Reading an antibody interface on a fibronectin type III domain

The target is a fibronectin type III domain-containing protein from Bacillota: MTTGTLVVTFLNSHFDQKGYVGKYHFILYRVCDPANIIHTFRGQLASGERKSYTVSGLEPGNYYLVGLQLPDPKPGNIRTHPIMIYAGIETVYDVCYLKNSAADID

The starting binder is an antibody Fv, made of VH and VL: VH: EVQLQQPGPVLVKPGASVRMSCKASGYTFTDYDMNWVKQSHGKSLEWIGIIYPEEGLTKYNQKFKGKATLTVDTSSSTAYMELNSLTSEDSAVYYCTREEELTPFLYGMDYWGQGTSVTVSS VL: DVVLTQTPLSLPVNIGDQASISCKSTKSLLIALLFNFLDWYLQKPGQSPQLLIYLASKRYSGVPDRFSGSGSGTDFTLKISRVEAEDLGVYYCFQSLYIYTFGSGTKLEIK

Backbone model:
């Protein structure tokens, strides 16, 4: 079976906060095989920074990319991204950091 | 060994402010986030807010915005909460509690301080 | 805000009995068909709360296997298969998917 590729890019889009560092923690798994974590994405980014990851050899089908943007306050910061992977195709997916609740950050 | 040390009971007058500490030991203070929780007489636990010591970011329960202020002193591995304009409704036990990543997605409050009892006397 | 409603509010039992505590959430706590962001805490008399169960059903380190959690979405249950004297106290469910909230509490009382 021909496999597909996923390129995930994380961007810290808090351009208006000097010294802000955003952490992220996401996992990738197939919708029909959720106990098998395929890849873990973990790191930190200063405002305006980005990081890309390439995951090759993915069986075609439906995936979830799920996780938390840290250090944004955790309550209400779970993100779920459904992703479709096609054989022989490079799928590009961007995850932008946004303030999770502007009313909670002074 | 992880420990969160909180001061003993305090008695304060209405309208005053109180600042209480939570001194952390046994772990890297800036690697873990700190929550504060209120427990009133005959009431359930209420989450006050969270502070991220490395970044200095805070998030508050809307009920406590303007009432509570969370800060940290990373050089002493100490978290602080200040409560202002105290009333009898602020009489409670206040806990600091650390969040730990239990699984890749989930964080749990695995270590708690012993609590600081605040009594606002008339 | 997500409201967690516990029943019963008071649960008197004899030592050796099975105990069952319900927690109902006003919003689903299930994410991506996999994660239920529902925890259980026990506060023994005169002590700070302690974590028992996370992800609805996983026992925290050192928690005896007589404690079990179950449920998904909006309906969750904590069971104690054989109540011991050390189990007395107030049990709280807790959700971490939204702005953090605790359940109203269930007091386990031993006769």
């Amino acid at each position: 079976m021909t496999t597909g590729t996923l390129v995930v890019t994380f961007l810290n889009s808090h351009f208006d906060q000097k010294g802000y560092v955003g952490k992220y923690h996401f996992i990738l798994y197939r919708v029909c095989d959720p106990a098998n974590i395929i890849h873990t994405f973990r790191g930190q980014l200063a405002s305006g920074e980005r990081k890309s990851y390439t995951v090759s050899g993915l069986e075609p089908g439906n995936y979830y990319l799920v996780g938390l943007q840290l250090p944004d306050p955790k309550p209400g910061n779970i993100r779920t991204h459904p992703i479709m992977i096609y054989a022989g195709i490079e799928t590009v997916y961007d995850v932008c950091y946004l303030k999770n609740s502007a009313a909670d950050i002074d | 060994e992880v420990q969160l040390q909180q001061p003993g009971p305090v008695l304060v007058k209405p309208g005053a402010s109180v600042r209480m500490s939570c001194k952390a030991s046994g772990y890297t203070f800036t690697d873990y986030d700190m929550n504060w929780v209120k427990q009133s007489h005959g009431k359930s636990l209420e989450w006050i807010g969270i502070i991220y010591p490395e970044e200095g970011l805070t998030k508050y329960n809307q009920k406590f915005k303007g009432k509570a202020t969370l800060t940290v002193d990373t050089s002493s591995s100490t978290a602080y909460m200040e409560l202002n304009s105290l009333t009898s409704e602020d009489s409670a036990v206040y806990y600091c509690t650390r969040e730990e990543e239990l699984t890749p997605f989930l964080y749990g409050m695995d270590y708690w301080g012993q609590g600081t009892s605040v009594t606002v006397s008339s | 805000d997500v409201v967690l409603t516990q029943t019963p509010l008071s649960l008197p039992v004899n030592i050796g009995d099975q105990a069952s505590i319900s927690c109902k959430s006003t919003k689903s706590l299930l994410i991506a068909l996999l994660f239920n962001f529902l925890d259980w805490y026990l506060q023994k008399p005169g002590q700070s709360p302690q974590l028992l169960i996370y992800l609805a059903s996983k026992r925290y380190s050192g928690v005896p296997d007589r404690f079990s959690g179950s449920g998904s979405g909006t309906d969750f249950t904590l069971k104690i298969s054989r109540v011991e004297a050390e189990d007395l106290g107030v049990y709280y469910c807790f959700q971490s998917l939204y702005i953090y909230t605790f359940g109203s509490g269930t007091k386990l009382e031993i006769k």

Numbering is sequential along each chain, and binder residues are labelled VH or VL. The target site combines a strand surface, including Lys23, Ile27, Tyr29, Val66 and Leu68, with the loop from Pro71 to Ile78. All structures here are computed, so every effect on binding is a prediction rather than a measurement.

The first candidate combines VH Glu55→Trp + VH Lys59→Tyr + VL Leu34→Ile. On the target, the glutamate forms a salt bridge with Lys23, the lysine touches Pro73 and hydrogen-bonds to the Pro75 backbone, and the leucine meets Tyr29 and Pro34. The modelled interface improves, making this the current lead. VH Trp55 covers target Tyr20, Lys23, Leu70 and Pro71 and hydrogen-bonds to the Val21 backbone. VH Tyr59 bonds to the target's Pro71 backbone and lies against Asp72, Pro73, Ala102 and Ile105, while VL Ile34 keeps the leucine's partners. Broader aromatic contact may explain the gain, but this comparison cannot apportion credit.

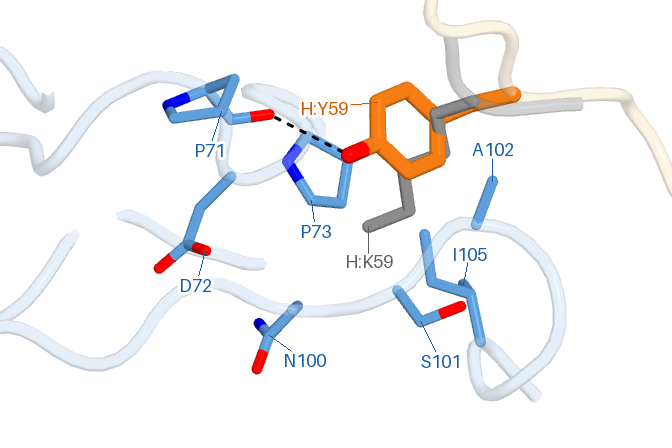
VH Lys59→Tyr beside target Pro71, Asp72, Pro73 and Ala102, with the old side chain gray, the new one orange and target residues blue. Here and below, any dashes link polar atoms that lie close in one sampled model; the description keeps to bonds found in a majority of the models.

VH Phe105→His alters a CDR-H3 ring resting on target Ile27, Val66, Gly67, Leu68 and Ile78. The predicted effect is negative. Histidine finds no stable contact and the binder shifts, probably because a smaller, polar ring suits this hydrophobic patch poorly.

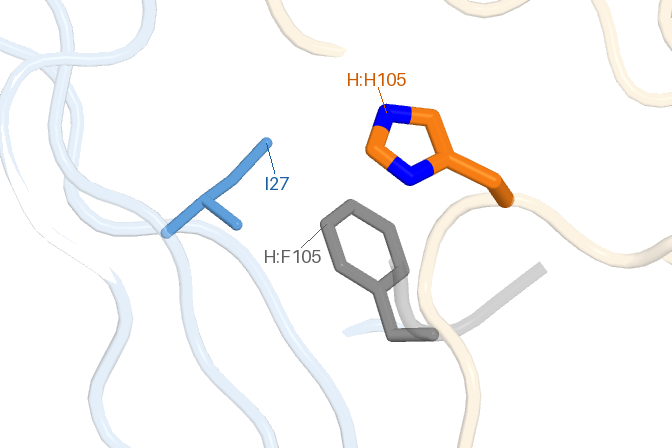
VH Phe105→His near target Ile27, with the old binder overlaid on the new pose.

Nearby, VH Tyr107→Val replaces a side chain touching target Leu68 and Lys74. Predicted binding is about the same, and the lead stays. Valine makes no lasting contact, and in the shifted pose VH Phe105 loses part of its patch. New contacts from VH Ile50 and VH Glu100 to target Lys74 may compensate.

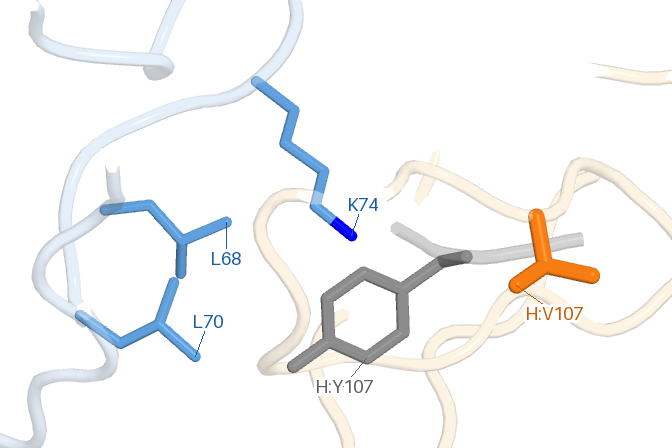
VH Tyr107→Val with target Leu68, Leu70 and Lys74.

VH Tyr107→Asn gives up the same ring against target Leu68 and Lys74. This candidate is much less likely to bind, by the model. No reliable pose emerges, so there are no contacts to interpret. Since valine is tolerated, the position may need some hydrophobic character more than it needs a ring.

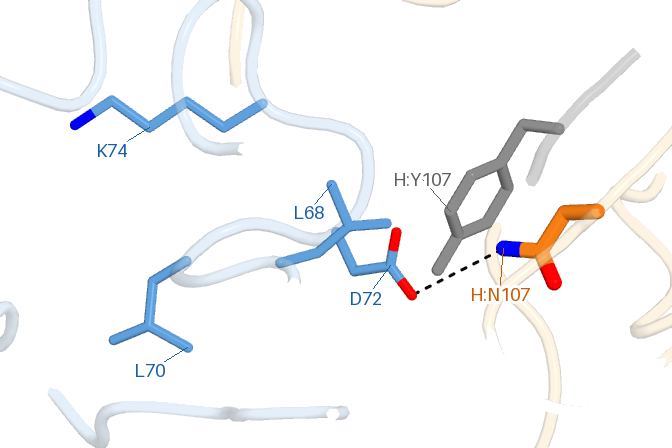
VH Tyr107→Asn with target Leu68, Leu70, Asp72 and Lys74.

In CDR-L3, VL Leu97→Arg changes a residue that leans on target Ile78 and shares a backbone hydrogen bond with Gly76. The change is expected to reduce affinity. Arginine only grazes target Gly76 and Asn77, and both VH Trp55 and VH Tyr59 lose their hold on target Pro71. A long, charged side chain is probably a poor partner for isoleucine.

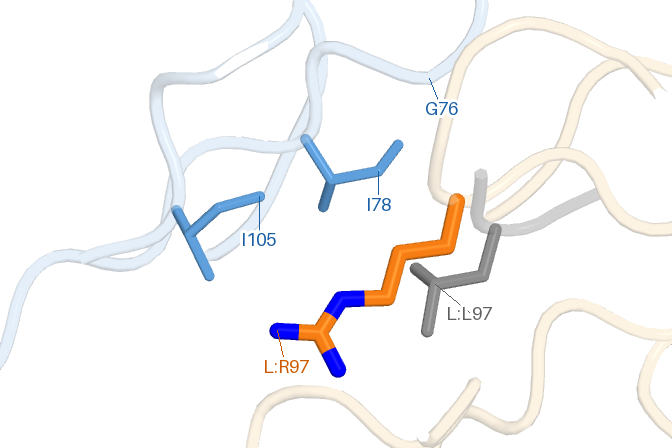
VL Leu97→Arg with target Gly76, Ile78 and Ile105.

VH Pro104→Gly removes a ring that sits against target Ile27. The predicted effect is positive, and this candidate becomes the current lead. Glycine merely brushes target His25 and Arg42, so added contact does not explain the result. A freer backbone may let CDR-H3 settle more comfortably.

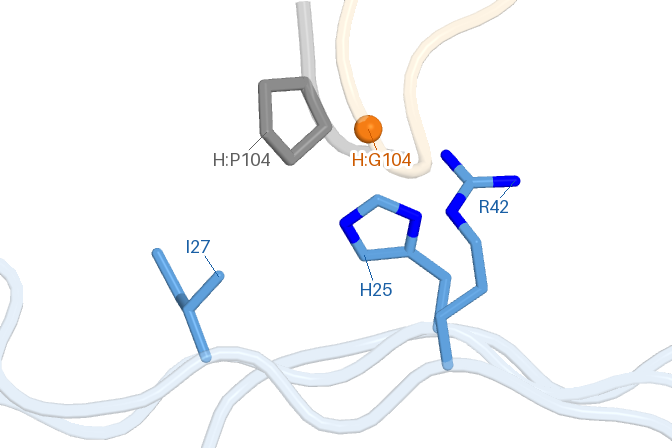
VH Pro104→Gly with target His25, Ile27 and Arg42.

Next comes VH Tyr52→Lys, in CDR-H2. The tyrosine packs against target Leu70 and Pro71 and hydrogen-bonds to the backbone of Asp72 and Lys74. The modelled interface deteriorates sharply. The model cannot place this binder with confidence, plausibly because lysine cannot reproduce the tyrosine's combination of a flat surface and a well-placed hydroxyl.

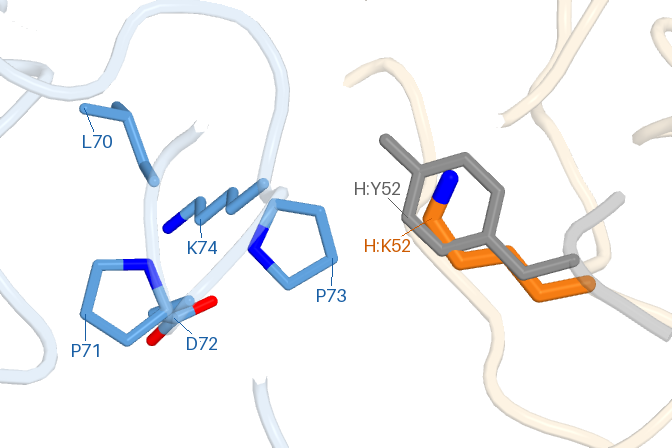
VH Tyr52→Lys beside the target stretch from Leu70 to Lys74.

VL Ala32→Gly deletes a methyl group from a residue that touches target Tyr64 and bonds through its backbone to Tyr29. The predicted effect is neutral, leaving the lead in place. Glycine loses the Tyr64 contact but keeps the hydrogen bond, which needs no side chain. A new salt bridge from VH Glu101 to target Lys23 may also offset the loss.

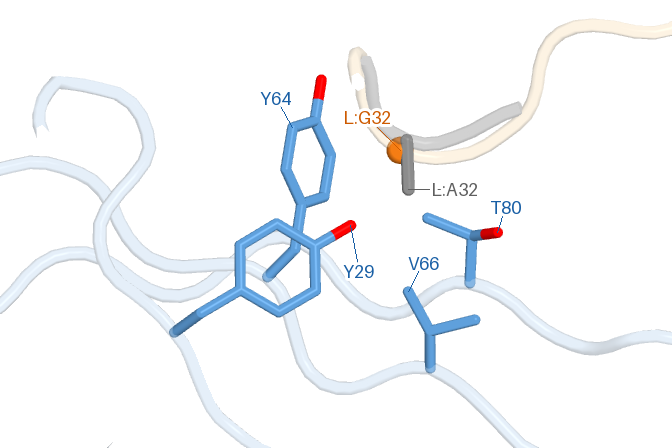
VL Ala32→Gly with target Tyr29, Tyr64, Val66 and Thr80.

Consider VH Tyr52→Glu + VL Phe37→Trp + VL Ile99→Leu. The tyrosine holds the target's Leu70 to Lys74 stretch, the phenylalanine meets Ile78, and the isoleucine skims Pro75. Together the changes are expected to reduce affinity greatly. Both VL replacements keep their partners, but VH Glu52 touches target Pro71 and Pro73 without the former hydrogen bonds, and VH Trp55 loses much of its grip. Given the lysine result, losing the tyrosine is the likeliest cause, though it is not isolated here.

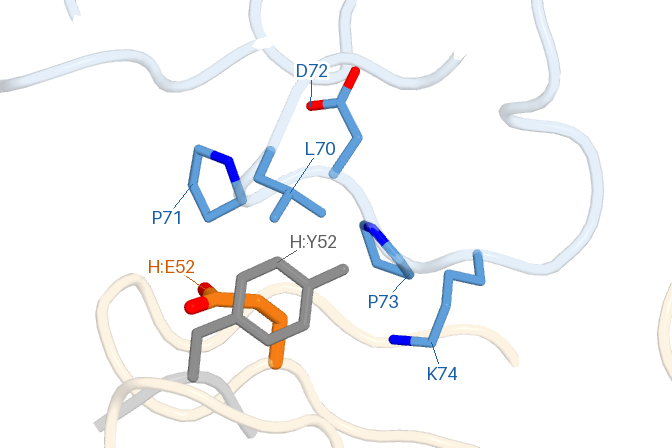
VH Tyr52→Glu with target Leu70, Pro71, Asp72, Pro73 and Lys74.

VH Leu57→Ile moves the branch point of a side chain contacting target Tyr20 and Pro71. Expected affinity hardly moves, and the change is not kept. Isoleucine retains only Pro71, suggesting that the Tyr20 contact from this position is dispensable.

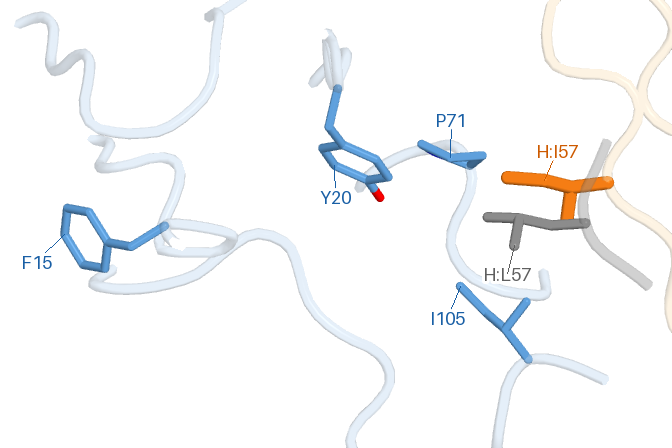
VH Leu57→Ile with target Phe15, Tyr20, Pro71 and Ile105.

VH Leu106→Val shortens a CDR-H3 residue with no persistent target contact. This candidate is more likely to bind, by the model, and takes over as the current lead. Valine also stays clear of the target, and VH Tyr59 lets go of target Ile105, so contacts do not explain the gain. An effect on loop shape is possible.

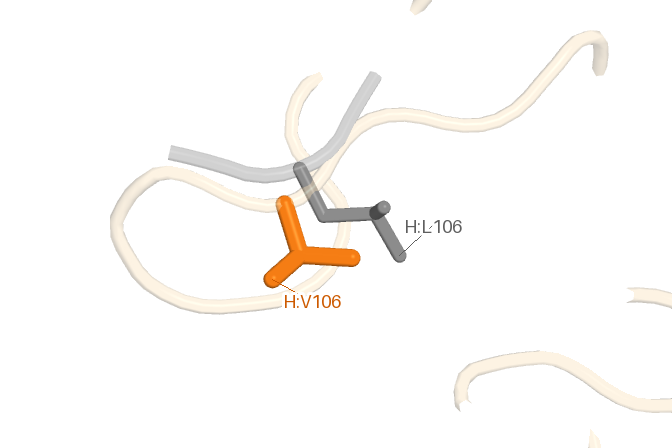
VH Leu106→Val, with no target residue close enough to be drawn.

VH Phe105→Leu puts an aliphatic side chain in place of the ring spanning target Ile27, Val66, Gly67, Leu68 and Ile78. The predicted effect is strongly negative. Leucine reaches only Val66, the binder shifts, and the salt bridge from VH Glu101 to target Arg42 disappears. Taken with histidine, this suggests that the patch needs a ring that is both broad and nonpolar.

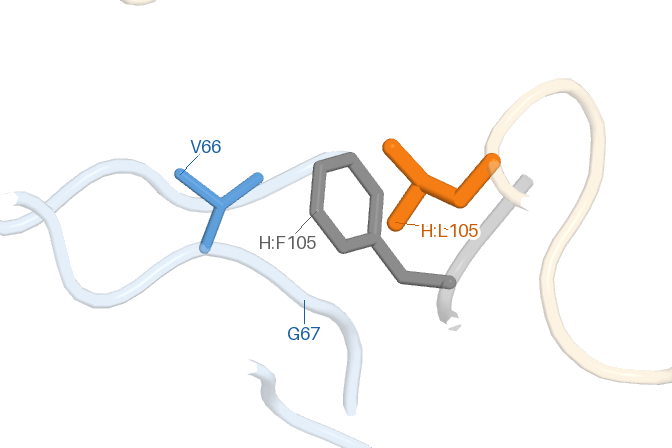
VH Phe105→Leu near target Val66 and Gly67, with the old binder overlaid on the new pose.

VH Tyr59→Val replaces the residue that bonds to the target's Pro71 backbone and touches Asp72, Pro73 and Ala102. The modelled interface deteriorates markedly. Only the Pro73 contact survives, and as the pose moves, neighbouring VH Tyr52 and VH Leu57 also lose contacts. Valine presumably lacks the reach, as well as the hydroxyl, to secure this loop.

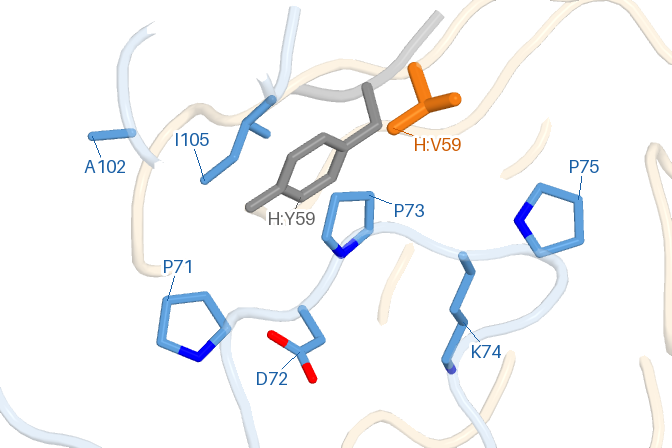
VH Tyr59→Val with target Pro71 through Pro75, Ala102 and Ile105.

VH Trp55→Glu restores the starting residue where tryptophan covers target Tyr20, Lys23, Leu70 and Pro71 and bonds to the Val21 backbone. A large loss of affinity is predicted. Glutamate keeps no steady contact, not even its original salt bridge to Lys23. This single reversal supports a real contribution from tryptophan in the current lead, probably by burying a largely nonpolar surface.

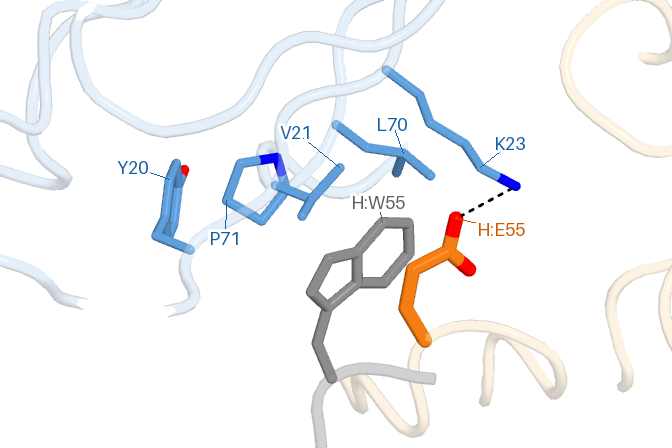
VH Trp55→Glu with target Tyr20, Val21, Lys23, Leu70 and Pro71.

Another candidate joins VH Leu57→Phe + VL Ile31→Leu + VL Ala32→Thr. On the target, the leucine touches Tyr20 and Pro71, the isoleucine touches Ile78, and the alanine meets Tyr29 and Tyr64. Binding becomes far less likely, by the model. No dependable pose is found. Crowding by the larger phenylalanine or threonine is conceivable, but no single change can be blamed.

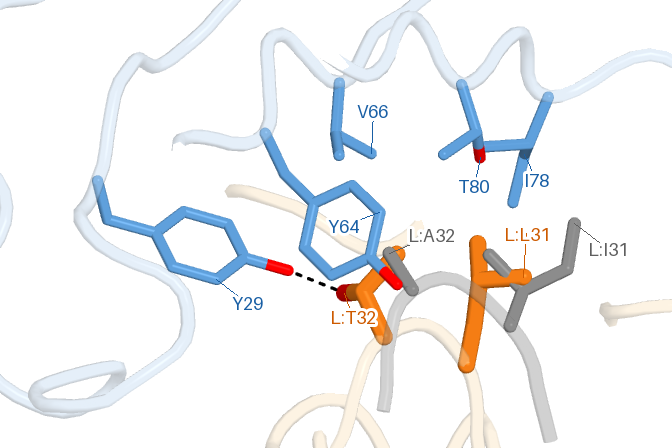
VL Ala32→Thr + VL Ile31→Leu with target Tyr29, Tyr64, Val66, Ile78 and Thr80.

The best design overall carries VH Glu55→Trp + VH Lys59→Tyr + VH Pro104→Gly + VH Leu106→Val + VL Leu34→Ile. Its interface is modelled with confidence, and it is predicted to bind far better than the start.

Its sequence is: VH: EVQLQQPGPVLVKPGASVRMSCKASGYTFTDYDMNWVKQSHGKSLEWIGIIYPEWGLTYYNQKFKGKATLTVDTSSSTAYMELNSLTSEDSAVYYCTREEELTGFVYGMDYWGQGTSVTVSS VL: DVVLTQTPLSLPVNIGDQASISCKSTKSLLIALIFNFLDWYLQKPGQSPQLLIYLASKRYSGVPDRFSGSGSGTDFTLKISRVEAEDLGVYYCFQSLYIYTFGSGTKLEIK

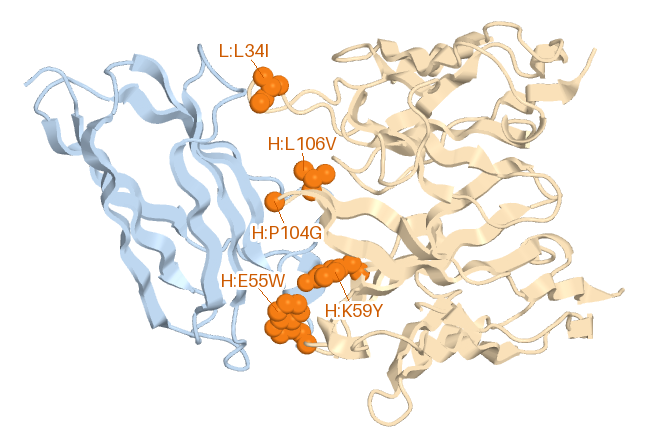
The whole final complex, with the target pale blue, the binder pale orange and side chains that differ from the start as orange spheres.

For this target, the predictions favor aromatic side chains at the main anchors. VH Tyr52, Trp55 and Tyr59 surround the target surface near Pro71, pairing ring packing with hydrogen bonds to the target backbone, while VH Phe105 covers the hydrophobic patch around target Ile27 and Val66. They also favor leucine over arginine at VL 97, some hydrophobic character at VH 107, and the smaller VH Gly104 and Val106 within CDR-H3.

Salt bridges from VH Asp33 and Glu99 to target Lys74, VH Glu54 to target Lys23, and VH Glu101 to target Arg42 complete the modelled interface, along with CDR-L1 packing around target Tyr29, though their individual worth is untested. VH 57 tolerates isoleucine and VL 32 tolerates glycine. By the model, the changes to avoid are those that trade an anchoring ring for a smaller or charged side chain, or put a polar group where the target offers a nonpolar surface.